# Substitutions in a minibinder against a CoA-binding domain protein

The target is a CoA-binding domain-containing protein from Candidatus Komeilibacteria, and the sequence shown may be one domain of it. All structures and binding effects described here are computed, and none is measured.

Target sequence: MNIAVVGASNNPDKYGNTIVRHLLADGHTVYPVNPKEKIILGSPCYRKVGDIESNVDVVDIVVPPKITLKVLRHIRSLGRLNVWIQPGAESRDVISYLERHSDDFGIITYNQCIMTSLDRVYPNAVTA

Starting minibinder, 79 residues: RISFGGEVEFEGLSPALVREMQRLLTRWYREGKSLAEIRARYDAVIRRRLSPAEQRRARRSIEELPHQTMHRLQAADWN

Co-folded model of the target and the binder:
Amino acid sequence: MNIAVVGASNNPDKYGNTIVRHLLADGHTVYPVNPKEKIILGSPCYRKVGDIESNVDVVDIVVPPKITLKVLRHIRSLGRLNVWIQPGAESRDVISYLERHSDDFGIITYNQCIMTSLDRVYPNAVTA
Amino acid sequence: RISFGGEVEFEGLSPALVREMQRLLTRWYREGKSLAEIRARYDAVIRRRLSPAEQRRARRSIEELPHQTMHRLQAADWN
């Protein structure tokens, strides 16, 4: 799959690093998104999801909930993207926002870690 | 549109073990241990407390529990 990771990090003690490493090891294409970095784990890093010129199958979000809302508002203008909100990146406001605007997104996943459950939500992702 | 975000259940793990593991993970995080060391300690406790058969039955829960806990602890420190 082609996966954008918003909140990607070079810090090995942050989940934004662990997720990128995990997804790359599983053979996915990963687009790291972090406005403060140019390269993450050897890949070009994007300032925002809209800067990614390739197809994005899912946007994984691992940033503070207030930033999650900003990201969700941004990606609504890009089309009906699938979104995955990592545990702790959601809040009452994030969930309420997703509920009000659910038709503007594809599959919405939250309260599950992508490292554990990607194959459960996207069962054909590995063998498309 | 499918939303997959209901309450997380840790199938195959007793509620008491879940609470104990959450407390240990929280303590190790607060002590400043690296994610790698926390995982190694967590895995060691799981190997001591569960039989191989119990571990196989609870595989997804064993994987998700530390991710759930550690994601939320890191999120609390964002502010």

The site spans the target's Asp13 to Tyr15, the loops around Pro64 and Pro87, and the stretch from Ile108 to Val121. The binder meets it mainly through its N-terminal loop and third helix. Each trial modifies the running best, initially the starting design, and is compared with it.

## Trial 1: Q74N

Gln74, in the binder's third helix, hydrogen bonds to the backbone of target Asp13 and Tyr15. With Q74N in place, the binder is predicted to bind more loosely. No reliable model of the complex emerges, so the cause is uncertain, although a shorter side chain may place its amide less favorably. The starting design is kept.

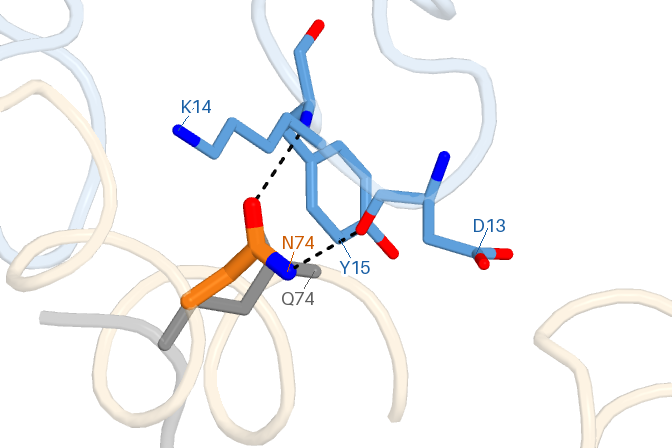
Q74N beside target Asp13, Lys14 and Tyr15, with the old side chain gray, the new one orange and target residues blue. Dashes in these pictures mark polar contacts in a single prediction; the description keeps to bonds found in a majority of the models.

## Trial 2: E7N + L35R

Binder Glu7 only grazes target Asn111. Leu35, in the binder's second helix, lies against target Asp13 and Tyr15 and makes a backbone hydrogen bond to Asp13. The pair weakens predicted affinity. The variant cannot be placed on the target with confidence, and neither substitution can be singled out. Both are dropped.

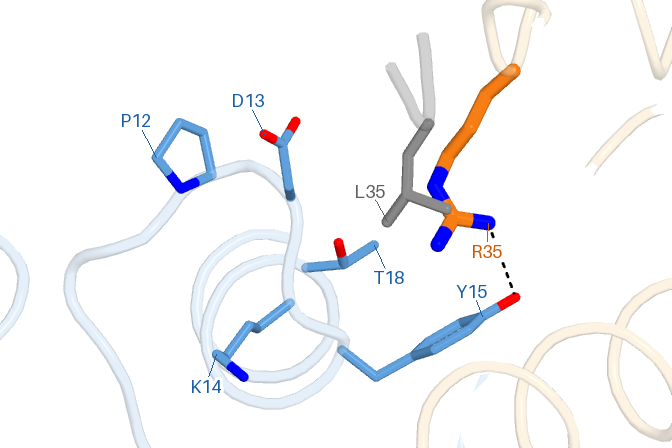
L35R with target Pro12, Asp13, Lys14, Tyr15 and Thr18.

## Trial 3: G6N + V8L

In the binder's N-terminal loop, Gly6 makes a backbone hydrogen bond to target Asn111, and Val8 rests against the same residue. G6N + V8L likely leaves complex formation unaffected. Both new residues merely brush Asn111, and binder Gln68 loses its hydrogen bond to that residue's backbone. A new contact between binder Glu64 and target Gln112 may compensate. The pair is not retained.

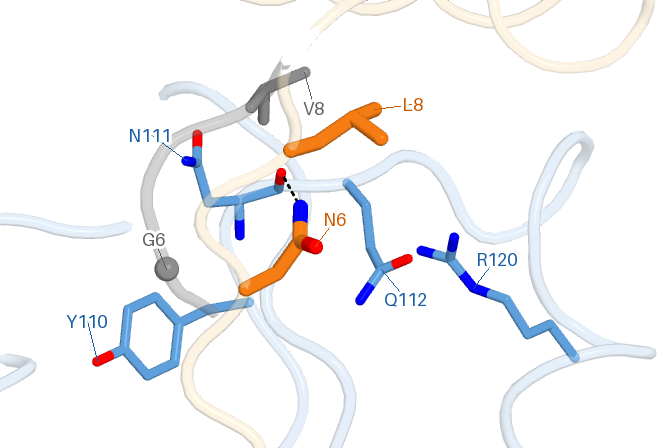
G6N and V8L with target Tyr110, Asn111, Gln112 and Arg120.

## Trial 4: V8Y

Binder Val8, which touches target Asn111, becomes tyrosine. The predicted outcome is a large improvement in engagement of the target. Tyr8 lies against target Gln112, as does binder Glu64, while binder Ser3 and Phe4 gain contact with target Ile107. Binder Trp78 gives up target Val62 and Pro65. The ring plausibly offers Gln112 a broad surface and helps seat the whole loop. This variant becomes the running best.

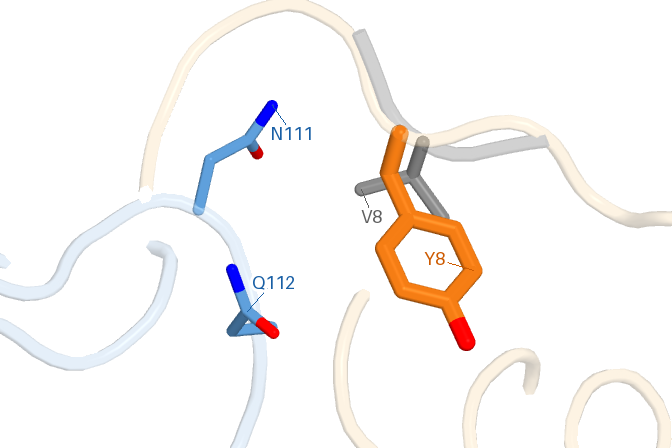
V8Y with target Asn111 and Gln112.

## Trial 5: E7R + A75L

Binder Glu7 has only marginal contact with target Asn111, and Ala75, in the third helix, touches target Gly88. With E7R + A75L, the modelled binder holds the target more tightly. Arg7 remains peripheral, whereas Leu75 reaches target Val63, Gly88 and Ala89, and binder Arg72 also meets Gly88. Better filling of this nonpolar patch is a reasonable explanation, but neither substitution is tested alone. Both are carried forward.

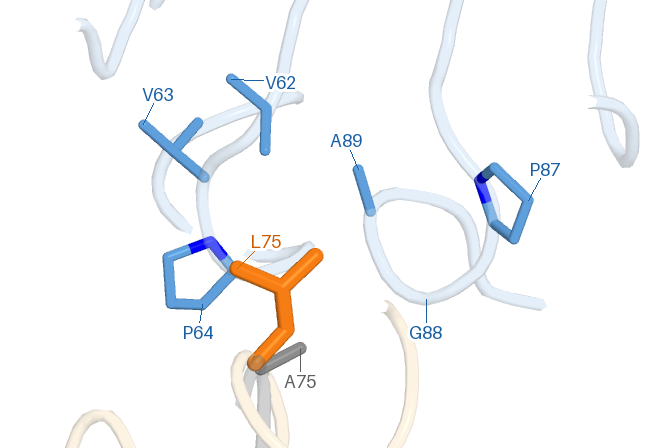
A75L with target Val62, Val63, Pro64, Pro87, Gly88 and Ala89.

## Trial 6: R1N

The binder's first residue, Arg1, makes a backbone hydrogen bond to target Ser102. R1N leaves predicted affinity about as it is. Asn1 hydrogen bonds to target Arg80 and the backbone of Ser102 and Phe105. Binder Ile2 trades its side-chain packing for a backbone bond with target Ile108. The terminus seems able to adopt comparable arrangements, and Arg1 stays.

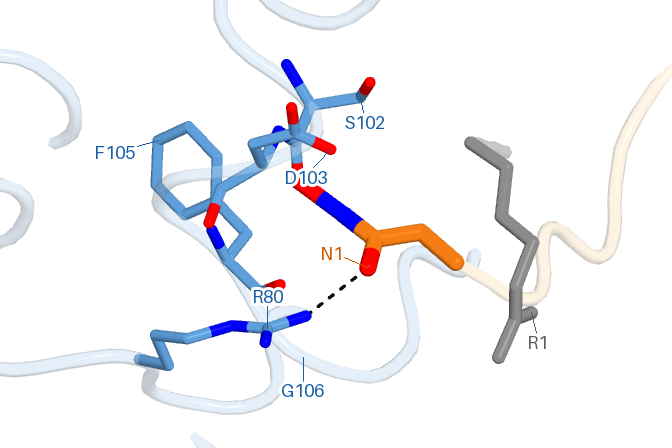
R1N with target Arg80, Ser102, Asp103, Phe105 and Gly106.

## Trial 7: S3L + L35T

Binder Ser3 touches target Ile107 and pairs with the backbone of Ile108, while binder Leu35 covers target Asp13 and Tyr15. S3L + L35T likely disfavors complex formation. Leu3 makes only glancing contact, and Thr35 keeps the backbone bond to Asp13 but no longer packs against either target residue. Losing leucine's nonpolar cover may matter, although the two effects cannot be separated. Neither is kept.

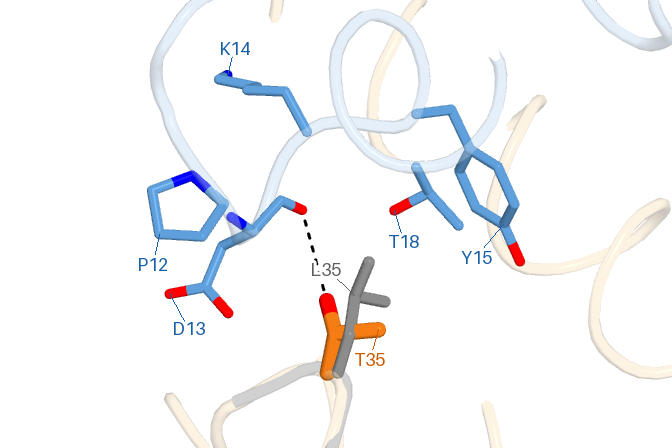
L35T with target Pro12, Asp13, Lys14, Tyr15 and Thr18.

## Trial 8: I2Y + Q74G

Binder Ile2 sits against target Glu99, Ile108 and Tyr110. Binder Gln74 bonds to the backbone of target Asp13 and Tyr15 and touches Lys14. The computed outcome is a large loss of engagement, and no dependable bound arrangement is found. Glycine removes a hydrogen-bonding side chain and tyrosine adds bulk, so either or both could contribute. The pair is discarded.

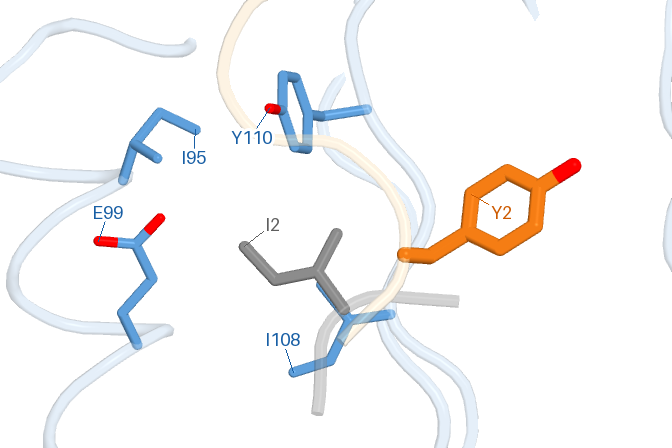
I2Y with target Ile95, Glu99, Ile108 and Tyr110, the variant superposed on the earlier design's pose.

## Trial 9: I2A

Binder Ile2, with its contacts to target Glu99, Ile108 and Tyr110, is now shortened to alanine. The I2A variant is expected to bind about as before. Ala2 takes over the backbone pairing with target Ile108 from binder Ser3. The isoleucine side chain thus appears dispensable, perhaps because the loop can shift. The running best is unchanged.

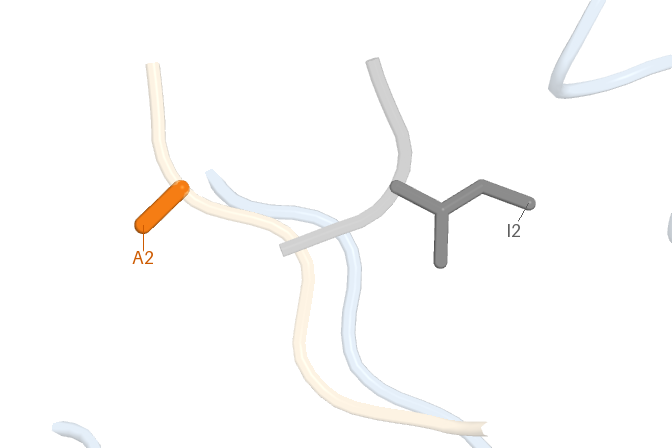
I2A, with the old binder superposed on the new pose and no target residue near enough to draw.

## Trial 10: Q74G

Binder Gln74, which engages target Asp13, Lys14 and Tyr15, is replaced by glycine alone. Q74G weakens predicted affinity. Gly74 has no persistent target contact, and binder Ser3 and Phe4 lose target Ile107. The missing hydrogen bonds are a likely cause, and glycine may also loosen the helix. The loss is smaller than in trial 8, suggesting that I2Y added to it there. Gln74 is retained.

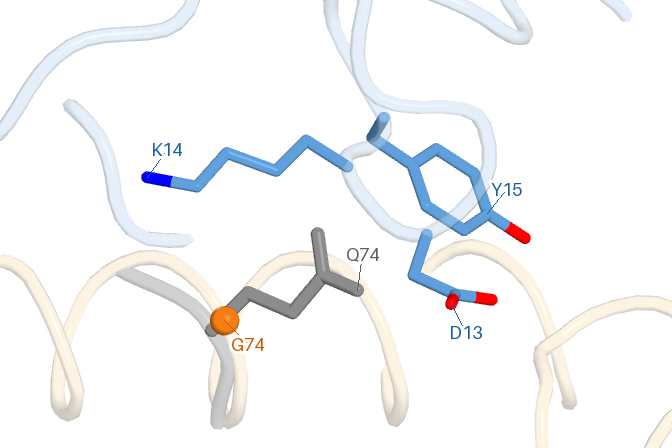
Q74G with target Asp13, Lys14 and Tyr15.

## Trial 11: W78Y

Trp78, in the binder's C-terminal loop, rests on target Val63 and Pro64. W78Y likely disfavors complex formation. Tyr78 keeps Pro64 but exchanges Val63 for target Lys14. The larger indole ring probably covers this nonpolar surface better than a phenol does, and Trp78 stays.

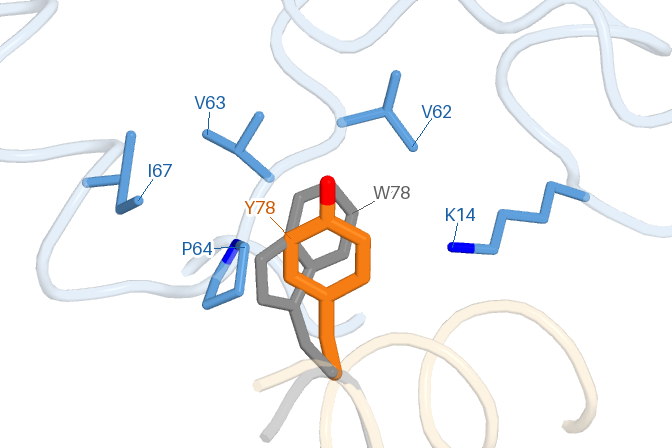
W78Y with target Lys14, Val62, Val63, Pro64 and Ile67.

## Trial 12: S3V + H71L

Binder Ser3 contacts target Ile107 and the Ile108 backbone. His71, in the binder's third helix, sits among target Tyr15, Gln86, Pro87 and Cys113 and hydrogen bonds to Gln86. The predicted outcome is improved engagement. Val3 has little contact, though binder Ile2 now meets target Ile107 and binder Arg1 packs against target Ser102. Leu71 gives up Gln86 but keeps the other three partners. These largely nonpolar neighbors may suit leucine better than histidine, but its contribution is not isolated. The pair joins the running best.

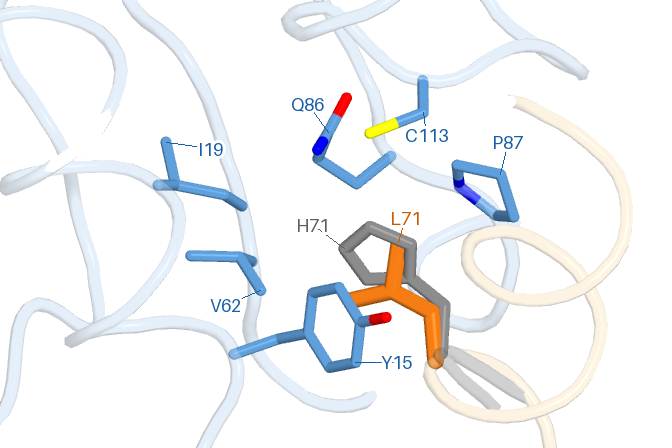
H71L with target Tyr15, Ile19, Val62, Gln86, Pro87 and Cys113.

## Trial 13: L35M + L71G

Binder Leu35 lies against target Asp13 and Tyr15, and binder Leu71 against target Tyr15, Pro87 and Cys113. With L35M + L71G, binding is predicted to be looser. Met35 reproduces the leucine's contacts, while Gly71 is left with only faint ones. This points to an unfilled space or a less stable helix at position 71, without proving it. Both leucines are kept.

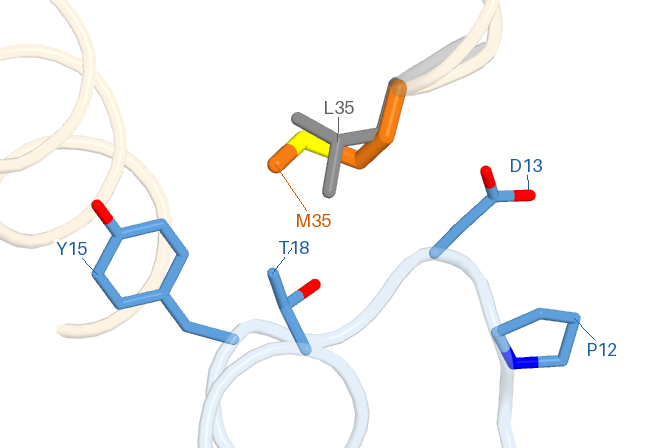
L35M with target Pro12, Asp13, Tyr15 and Thr18.

## Trial 14: H67F

His67, in the binder's third helix, hydrogen bonds to target Tyr15 and packs against Tyr15, Cys113 and Met115. H67F lowers computed affinity. Phe67 keeps that packing and adds target Thr116, but cannot form the hydrogen bond, and binder Leu71 loses Cys113. The position appears to need a ring with a polar partner for the tyrosine, and His67 stays.

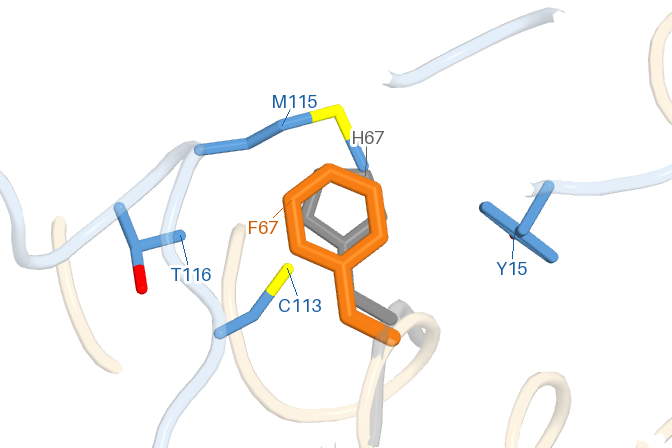
H67F with target Tyr15, Cys113, Met115 and Thr116.

## Trial 15: F4V + Q74N

Binder Phe4 packs against target Ile107, Thr109 and Val121 and pairs with the backbone of Ile108 and Tyr110. Binder Gln74 bonds to the backbone of target Asp13 and Tyr15. F4V + Q74N likely disfavors complex formation. Val4 preserves the pairing but loses Ile107. Asn74 makes both of glutamine's hydrogen bonds here, so the contacts do not explain its result in trial 1. Either substitution could be responsible, and neither is kept.

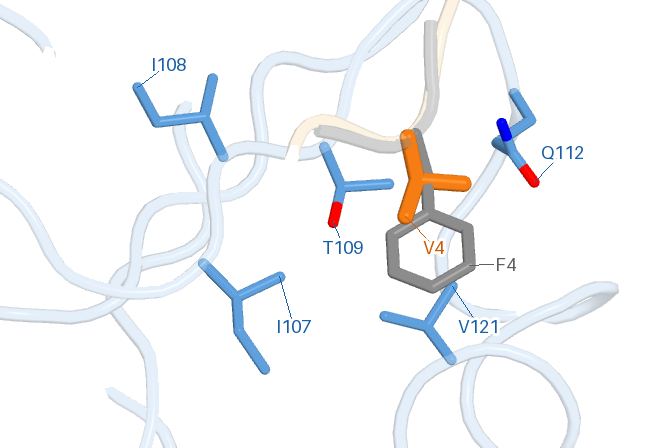
F4V with target Ile107, Ile108, Thr109, Gln112 and Val121.

## Trial 16: R23E

Arg23, in the binder's first helix, has no lasting contact with the target. The predicted outcome of R23E is essentially no change. Glu23 also makes no stable contact, which probably explains why the charge reversal is tolerated, although binder Glu63 loses target Thr116. Arg23 is retained.

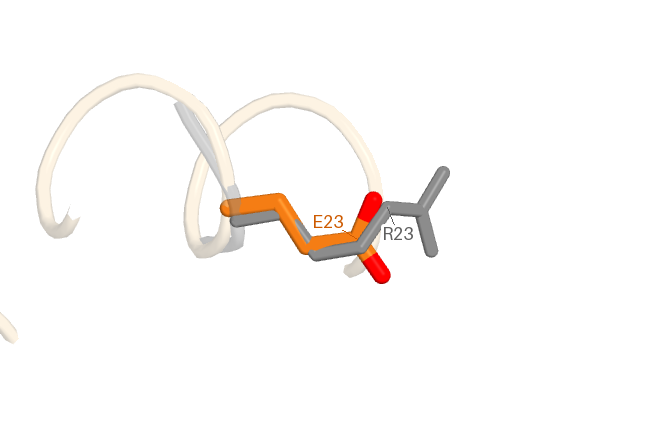
R23E, with no target residue near enough to draw.

## The final design and the target's preferences

The best design overall is that of trial 12, carrying S3V + E7R + V8Y + H71L + A75L. It is predicted to bind far better than the starting design, with a confidently modelled interface.

Final sequence: RIVFGGRYEFEGLSPALVREMQRLLTRWYREGKSLAEIRARYDAVIRRRLSPAEQRRARRSIEELPHQTMLRLQLADWN

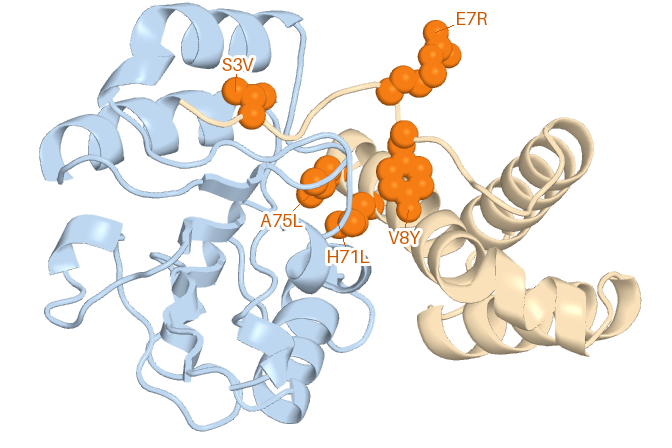
The final complex, with the target pale blue, the binder pale orange and side chains that differ from the start as orange spheres.

In the binder's N-terminal loop, the predictions favor tyrosine at position 8 against target Gln112, the only gain traced to a single substitution. Binder Phe4 adds backbone pairing and nonpolar packing alongside it, while positions 1 and 2 tolerate some variation.

Along the third helix, the predictions favor leucines at binder positions 71 and 75, facing target Pro87 and Val63 respectively, although each arrived with a second substitution. They also favor histidine at 67 for target Tyr15, glutamine at 74 for the Asp13 and Tyr15 backbone, and tryptophan just beyond the helix at 78, over Val63 and Pro64. Binder Leu35 covers target Asp13 and Tyr15 but is never varied alone. Binder Arg60 and Arg72 form salt bridges with target Asp119 and Glu90, and binder Glu64 hydrogen bonds to target Thr116; none of these is tested.

The predictions argue against shortening binder Gln74, removing the polar group at position 67 or shrinking the ring at 78, and more tentatively against glycine at 71 and tyrosine at 2. Overall they favor ample side chains over the target's nonpolar patches, with the hydrogen bonds around target Tyr15 preserved.